How does an antibody grip a surface where small, greasy side chains lie among charges of both signs? This site on L-rhamnose mutarotase from Rhodobacterales, formed mainly by two helices and their neighboring loops, poses that problem. Covering its nonpolar patches also takes water from nearby polar groups, which then need new partners.

The target sequence: MTRHLMATRILPSHVQEYLAMHRAPDPAVGPALLAHGHADYRLHLLGGYAIASFDYLGSDLDADRARLRALPELADWMACTKACQAPLSEAPNAPVWSPLQQIYPLQGER

The starting antibody Fv: VH: QVQLQQSGPDVVRPGVSVKISCKGSGYTFTEFSIHWVKQSHAKSLEWIGVIYVYPDFTKYNQKFKGKAAITVDKSSSTAYLELARLTSEDSAIYYCASRDNSLALDYWGQGTSVTVSS VL: DIVLTQSPATLSVTPGDSVSLSCRASQTVQDILHWYQQKSHESPRLLIKYASELVSGIPSRFSGSGSGTDFTLSINSVETEDFGMYFCQQGINGRNTFGAGTKLELK

The two are predicted to dock like this:
């Protein structure tokens, strides 16, 4: 079980919309996160950045996140939230969500 | 200032299609979601669907699947609503609308009247 | 789909009257409920967002209240310019539904 932190940028023109969406999220979101190993999922906003935090209970985080994004019952939710988000990097094909680097304590190999 | 400018009224025969335009100005078009709303003669408002320019996602009210097609042209900052196989029940005013950092429809086009003459 | 039921269908009033328009949702929308005014031959105009937040430029005689499933638009001392149609709308999860409207008309 490993705690993960990930971040994305919320477009300035969409911050209030993004906050409002999370006051009444699609009820399938919580169960889907847990079914794909995202336990104790929390989402915070600081200075235009959304920061997701969760304990990962699975064996392949990238595979579980890909399956989450492909769930038909979440397609609308994923599109609406993605419309508010932008990658932290301007590099081509940069992922929308990026892991935070842990700087203390330094982590060994996983 | 945000503005949504729609194409002018159409009078068409049954069975053909019509394409309505909605040109946005006043902020970054790629951050737009453009919603389409039908107002029938009985004055009720019906949501037709939405296009998110990013991430290029379109969603329709189930009632309008097969009737309506929503597209965008990024180079001209224009969204389109195409209505197929028109009948007299399609005679209505059609609005485009967009959000301004909210879940409300803050900006509305002036409306486009479509009359299907039998 | 979330159904919004507005009542009454028509309100006939004299300028200076105070009125309340009802919107009821078939399931909770929390406070994510918006109100629009549409005058004859005009586009809808947003009056109130999130049940009670008055939009900039809208006269203070308009107010909104409610949460969950029951919502009210109030107009204190109706003016002649207020006659027209009033719609409630919810937009949770990118799915918009409108009430059928309440017509506010001169008695």
């Amino acid at each position: 079980m490993t705690r993960h932190l990930m971040a994305t940028r919320i477009l300035p023109s969409h911050v209030q919309e993004y906050l409002a969406m999370h006051r009444a999220p699609d009820p399938a979101v919580g169960p889907a996160l847990l079914a794909h190993g995202h336990a104790d999922y929390r989402l915070h906003l600081l200075g235009g950045y959304a920061i997701a935090s969760f304990d990962y209970l699975g064996s392949d985080l990238d595979a579980d996140r890909a399956r989450l994004r492909a769930l038909p019952e979440l397609a609308d939710w994923m599109a609406c939230t993605k419309a508010c988000q932008a990658p932290l990097s301007e590099a081509p094909n940069a992922p929308v969500w990026s892991p935070l680097q842990q700087i203390y304590p330094l982590q060994g190999e996983r | 200032q945000v503005q949504l400018q729609q194409s002018g009224p159409d009078v068409v025969r049954p069975g053909v299609s019509v394409k309505i335009s909605c040109k946005g100005s006043g902020y970054t078009f790629t951050e737009f979601s453009i919603h389409w709303v039908k107002q029938s003669h009985a004055k009720s408002l019906e949501w037709i669907g939405v296009i998110y320019v990013y991430p290029d996602f379109t969603k329709y009210n189930q009632k309008f699947k097969g009737k309506a097609a929503i597209t965008v042209d990024k180079s001209s900052s224009t969204a389109y609503l195409e209505l197929a196989r028109l009948t007299s029940e399609d005679s209505a005013i059609y609005y485009c609308a967009s959000r301004d950092n909210s879940l409300a429809l803050d900006y509305w086009g002036q409306g486009t009247s479509v009359t299907v003459s039998s | 789909d979330i159904v919004l039921t507005q009542s009454p269908a028509t309100l006939s009033v004299t300028p200076g009257d105070s009125v309340s328009l009802s919107c009821r949702a078939s399931q909770t929308v929390q406070d994510i409920l918006h109100w629009y005014q549409q005058k004859s031959h005009e586009s809808p105009r947003l009056l109130i967002k999130y049940a009670s937040e008055l939009v900039s430029g809208i006269p203070s005689r308009f107010s909104g209240s409610g949460s969950g499933t029951d919502f009210t638009l109030s107009i204190n001392s109706v003016e002649t310019e207020d006659f027209g149609m009033y719609f409630c709308q919810q937009g949770i999860n990118g799915r918009n539904t409108f009430g059928a409207g309440t017509k506010l008309e001169l008695k």

All structures and binding effects here are computed predictions, and none is an experimental result. Antibody residues carry H: or L: for the heavy or light chain, numbered sequentially along each, and target residues have no prefix. Each mutant is built on and compared with the baseline, the best design so far.

The first mutant puts H:S102D and H:L103E into CDR-H3 and is predicted to bind far more weakly. H:S102 only grazes E17, while H:L103 rests on A20 and M21. The mutant has no reliable docking, plausibly because it brings acids close to the acidic E17 and gives up a nonpolar contact.

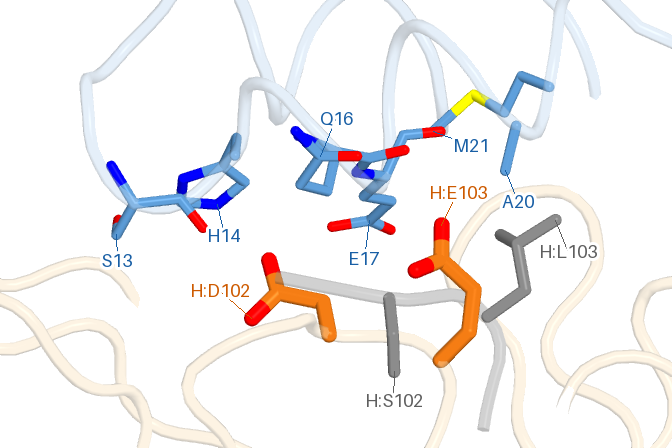
H:S102D and H:L103E near E17, A20 and M21, with old side chains in gray, new ones in orange and target residues in blue. In every panel, a dashed line is a polar contact in that particular model; the text counts only contacts that most of the models share.

With H:P55S in CDR-H2 and L:G94R in CDR-L3, the modelled interaction gets stronger. Serine gives up the proline's packing on K82 and A83, but arginine lies against M21 and C80, where glycine hardly reached. Its long aliphatic stem may fill that space, although the whole pose also shifts and neither substitution is tested alone. Both enter the baseline.

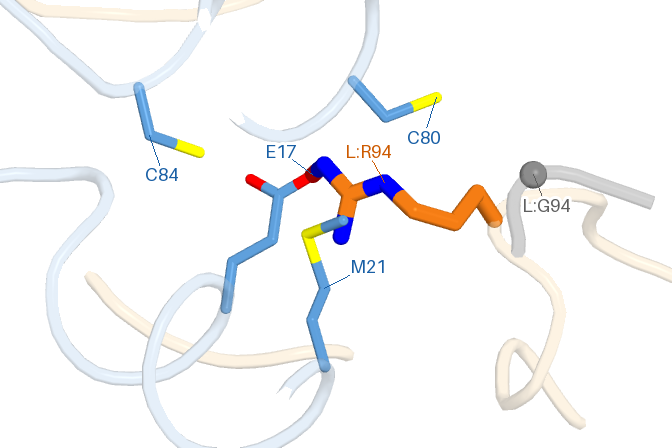
L:G94R beside E17, M21, C80 and C84.

H:S33Y in CDR-H1 together with H:Y54S in CDR-H2 is expected to hurt badly. The original serine just brushes H14, and the original tyrosine covers L11 and A86. No convincing complex emerges, perhaps because one ring crowds the interface while removing the other exposes a nonpolar patch.

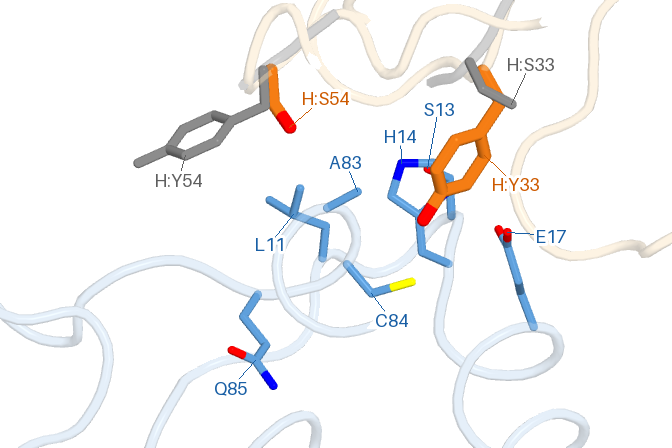
H:S33Y and H:Y54S laid onto the baseline pose, near L11, H14 and A83.

Combining H:S55L with H:R99Y, in CDR-H3, is computed to be strongly unfavorable. H:S55 makes only glancing contact with A83, and H:R99 forms a salt bridge with E17. The mutant's placement is uncertain, so lost charge and added bulk both remain suspects.

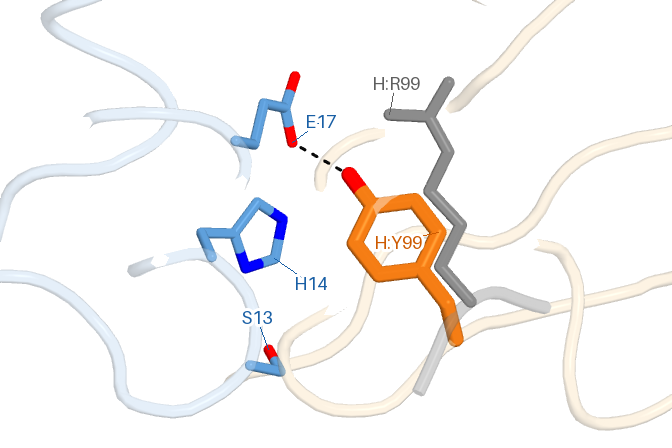
H:R99Y near S13, H14 and E17.

The CDR-H1 pair H:E31S and H:S33G is expected to reduce affinity sharply. H:E31 lies against P12 and hydrogen-bonds to S13 through its backbone, while H:S33 skims H14. No dependable pose remains; smaller residues may cost packing, and glycine may loosen the loop.

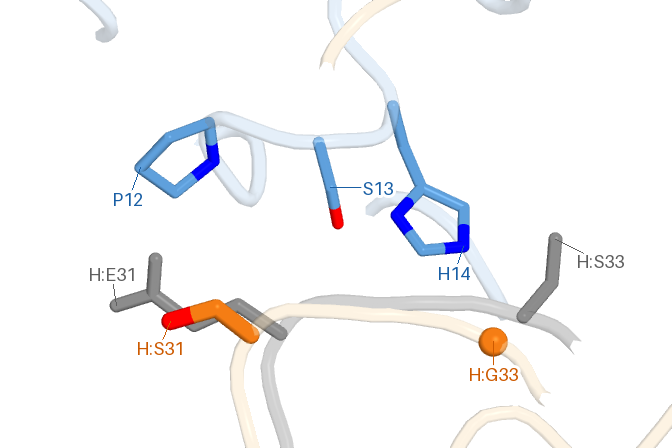
H:E31S and H:S33G beside P12, S13 and H14.

For H:Y54K and H:F57Y, both in CDR-H2, the modelled interaction gets weaker. Lysine keeps the contact with L11 but loses A86 and sits near the positive R9, a likely repulsion. H:Y57 retains the phenylalanine's contacts with A79 and A83 but loses C80. Elsewhere, L:Q30 drops its hydrogen bond to R23.

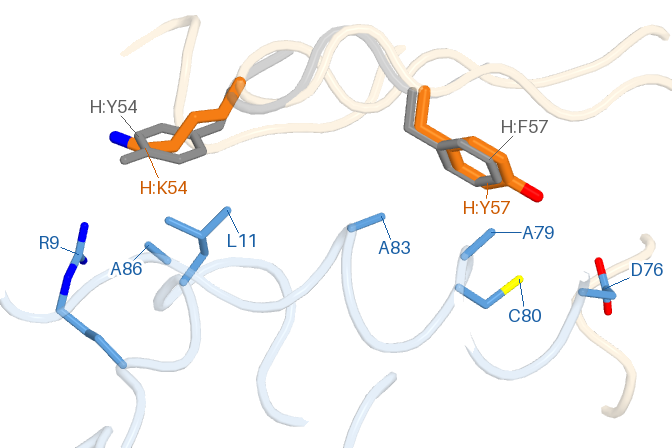
H:Y54K and H:F57Y with R9, L11, A79, C80, A83 and A86.

H:F57I plus L:D31Y, in CDR-L1, leaves predicted binding about the same, and the baseline stays. Isoleucine still covers A79 and A83, trading C80 for K82, so this patch seems to accept an aliphatic side chain. Tyrosine gives up the aspartate's salt bridge to R23, which suggests that this ion pair is dispensable.

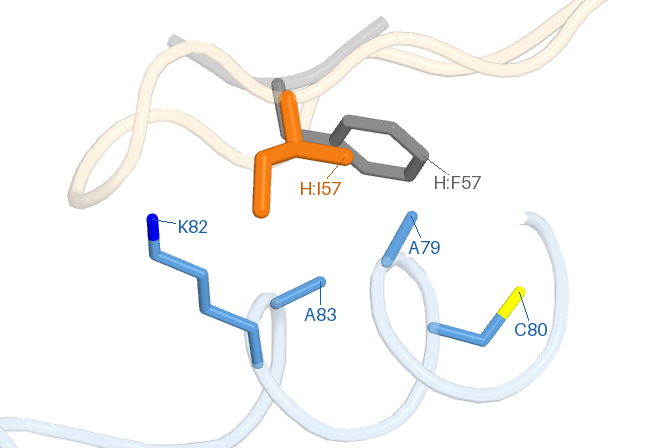
H:F57I against A79, C80, K82 and A83.

A mutant carrying H:S55I and H:N101M is predicted to bind much more weakly. H:S55 hardly meets the target, but H:N101, in CDR-H3, nestles against S13 and Q16 and hydrogen-bonds to the backbone of V15 and Q16. Methionine cannot reproduce those amide bonds, which may be why no reliable pose is found.

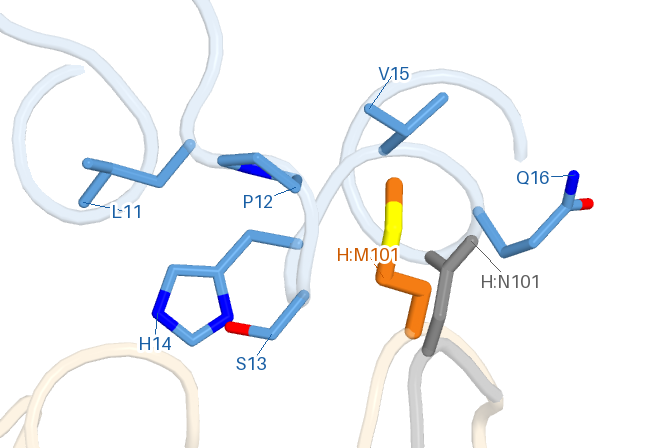
H:N101M laid onto the baseline pose, near S13, V15 and Q16.

Pairing H:N101I with L:D31G is computed to be very unfavorable. The docking becomes uncertain, with neither the asparagine's backbone partners nor R23 offered a polar side chain. Since the R23 salt bridge was lost earlier without evident cost, suspicion falls mainly on H:N101I.

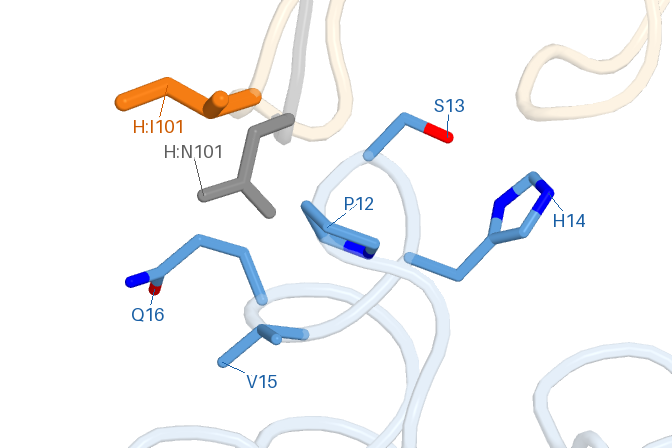
H:N101I beside S13, V15 and Q16.

With H:Y52V in CDR-H2 and L:R94M, expected affinity is essentially unchanged, so neither is kept. Valine forfeits the tyrosine's packing on H14, E17 and A83 and its hydrogen bond to E17. Methionine keeps M21, loses C80, and picks up A83 and E17, bonding to the latter through its backbone. One substitution may be compensating for the other.

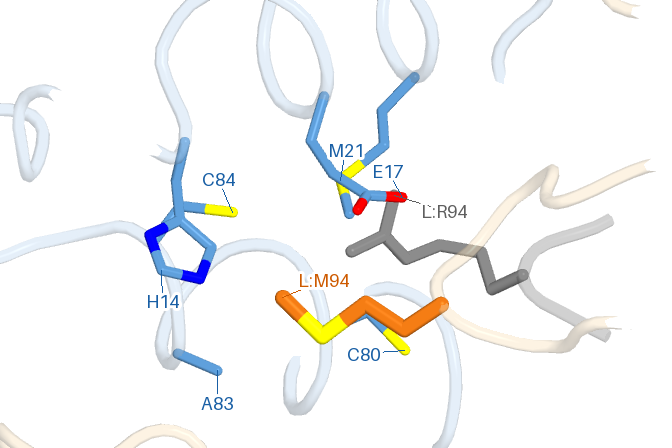
L:R94M among E17, M21, C80 and A83.

H:V53P in CDR-H2, joined by H:N101S, is expected to hurt severely. H:V53 has no lasting target contact, but proline could distort its loop. Serine, though polar, may be too short to reach the V15 and Q16 backbone as asparagine does. The mutant has no trustworthy pose to settle the question.

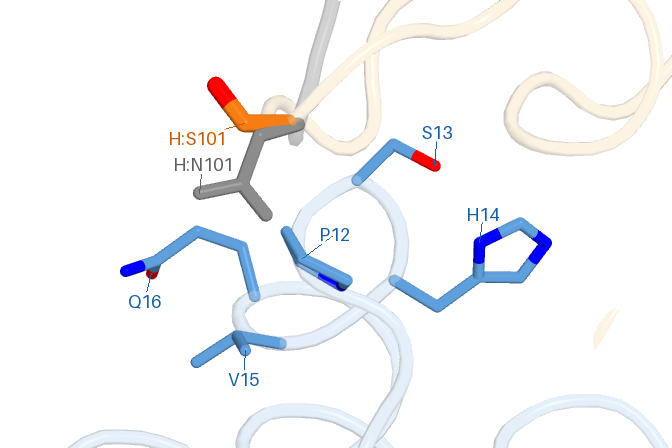
H:N101S near S13, V15 and Q16.

After H:N101K and H:L103F, the modelled interaction gets far weaker. In the baseline, the leucine sits on E17 and A20, next to the asparagine's backbone bonds. The mutant fails to dock convincingly; the ring may be too large, and lysine cannot accept hydrogen bonds from backbone NH groups.

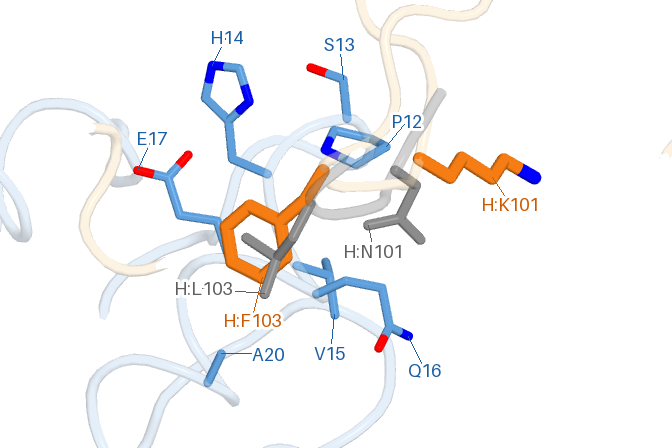
H:N101K and H:L103F near V15, Q16, E17 and A20.

H:N101S with H:L103I is also predicted to bind far more weakly. Isoleucine preserves the nonpolar character facing E17 and A20, yet the pose is again unresolved. That points toward the lost asparagine, although the change in branching could matter too.

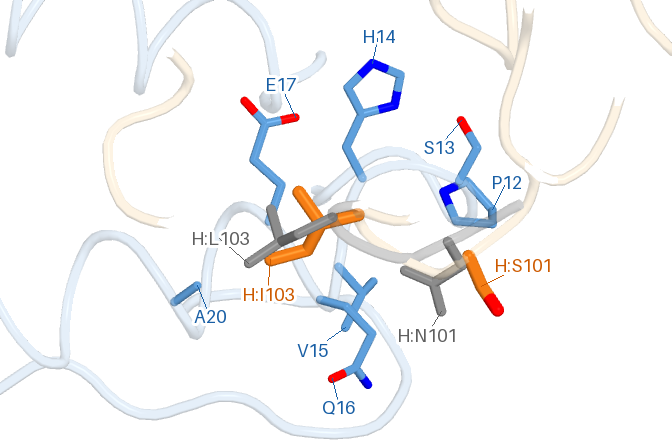
H:N101S and H:L103I near V15, Q16, E17 and A20.

L:D31N and L:Y50S, the latter in CDR-L2, are computed to be roughly neutral and are not adopted. The salt bridge to R23 and the tyrosine's faint contact with Q16 both disappear, as does the bond from L:Q30 to R23, while H:N101 gains contact with P12. This edge of the interface appears to contribute little.

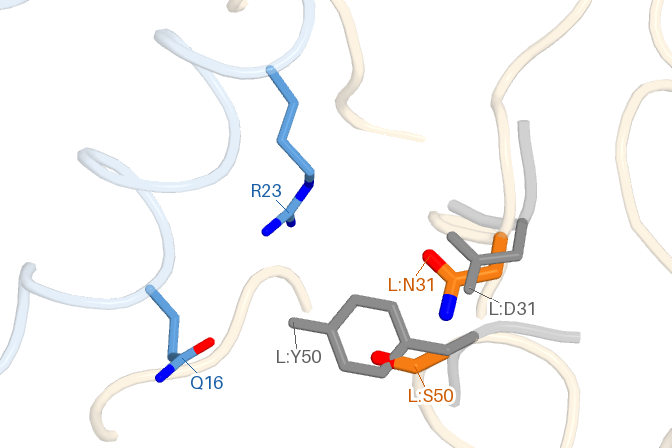
L:D31N and L:Y50S with Q16 and R23.

Together, H:Y52H and L:R94S are expected to reduce affinity greatly. Histidine keeps H14, A83 and the hydrogen bond to E17, but no longer packs against E17. Serine loses the arginine's hold on M21 and C80, and H:L103 comes off A20. Shrinking both residues probably leaves a gap, of the kind methionine may have filled earlier.

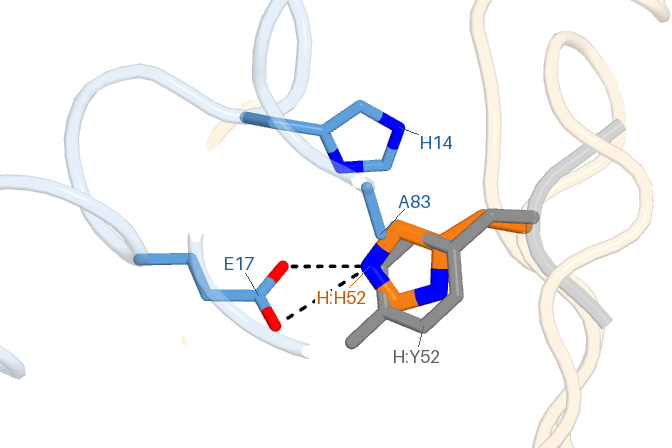
H:Y52H beside H14, E17 and A83.

H:F32N in CDR-H1, combined with H:R99K, is expected to enhance affinity. Asparagine keeps the phenylalanine's contact with S13 and adds a hydrogen bond, a natural match for a polar loop residue. Lysine loses the arginine's salt bridge to E17, but H:E31 gains one with R9 and settles against L11. These gains seem to outweigh the loss, though the credit cannot be divided. Both substitutions are carried forward.

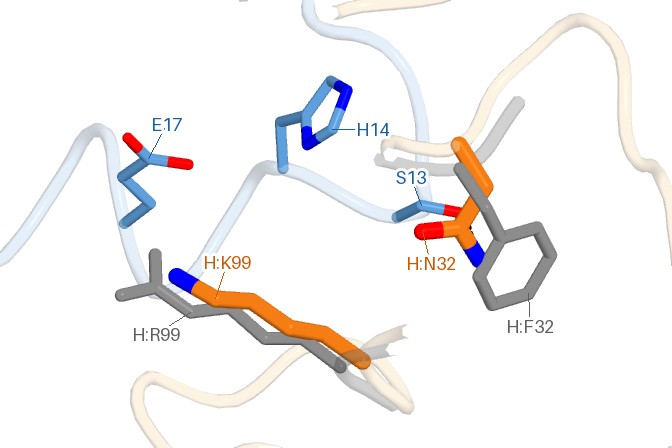
H:F32N and H:R99K near S13, H14 and E17.

That mutant is the best design overall. It carries H:F32N, H:P55S, H:R99K and L:G94R, has a confidently modelled interface, and is predicted to bind far more tightly than the starting antibody.

Its sequence: VH: QVQLQQSGPDVVRPGVSVKISCKGSGYTFTENSIHWVKQSHAKSLEWIGVIYVYSDFTKYNQKFKGKAAITVDKSSSTAYLELARLTSEDSAIYYCASKDNSLALDYWGQGTSVTVSS VL: DIVLTQSPATLSVTPGDSVSLSCRASQTVQDILHWYQQKSHESPRLLIKYASELVSGIPSRFSGSGSGTDFTLSINSVETEDFGMYFCQQGINRRNTFGAGTKLELK

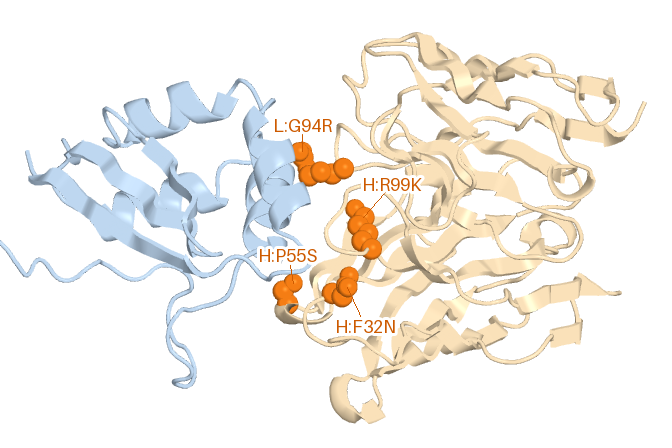
The final complex, with the target in pale blue, the antibody in pale orange and side chains that differ from the start as orange spheres.

For this target, the predictions favor precise polar contacts where the S13 loop enters the helix. Keep asparagine at H:101 for the V15 and Q16 backbone: every mutant replacing it fares far worse, though each has a second substitution. Asparagine at H:32 suits S13, and an acid at H:31 can pair with R9.

Around these, the models favor nonpolar cover: tyrosine at H:54 over L11, A86 and P87, phenylalanine or isoleucine at H:57 over A79 and A83, and leucine at H:103 over A20. L:94 seems to need a long side chain against M21, working alongside tyrosine at H:52, which bonds to E17. In the final model, L:R94 and H:K59 also form salt bridges with D76.

The salt bridges from L:31 to R23 and from H:99 to E17 look optional. The predictions argue against adding acids near E17, placing a positive charge beside R9, or shrinking H:52 and L:94 together.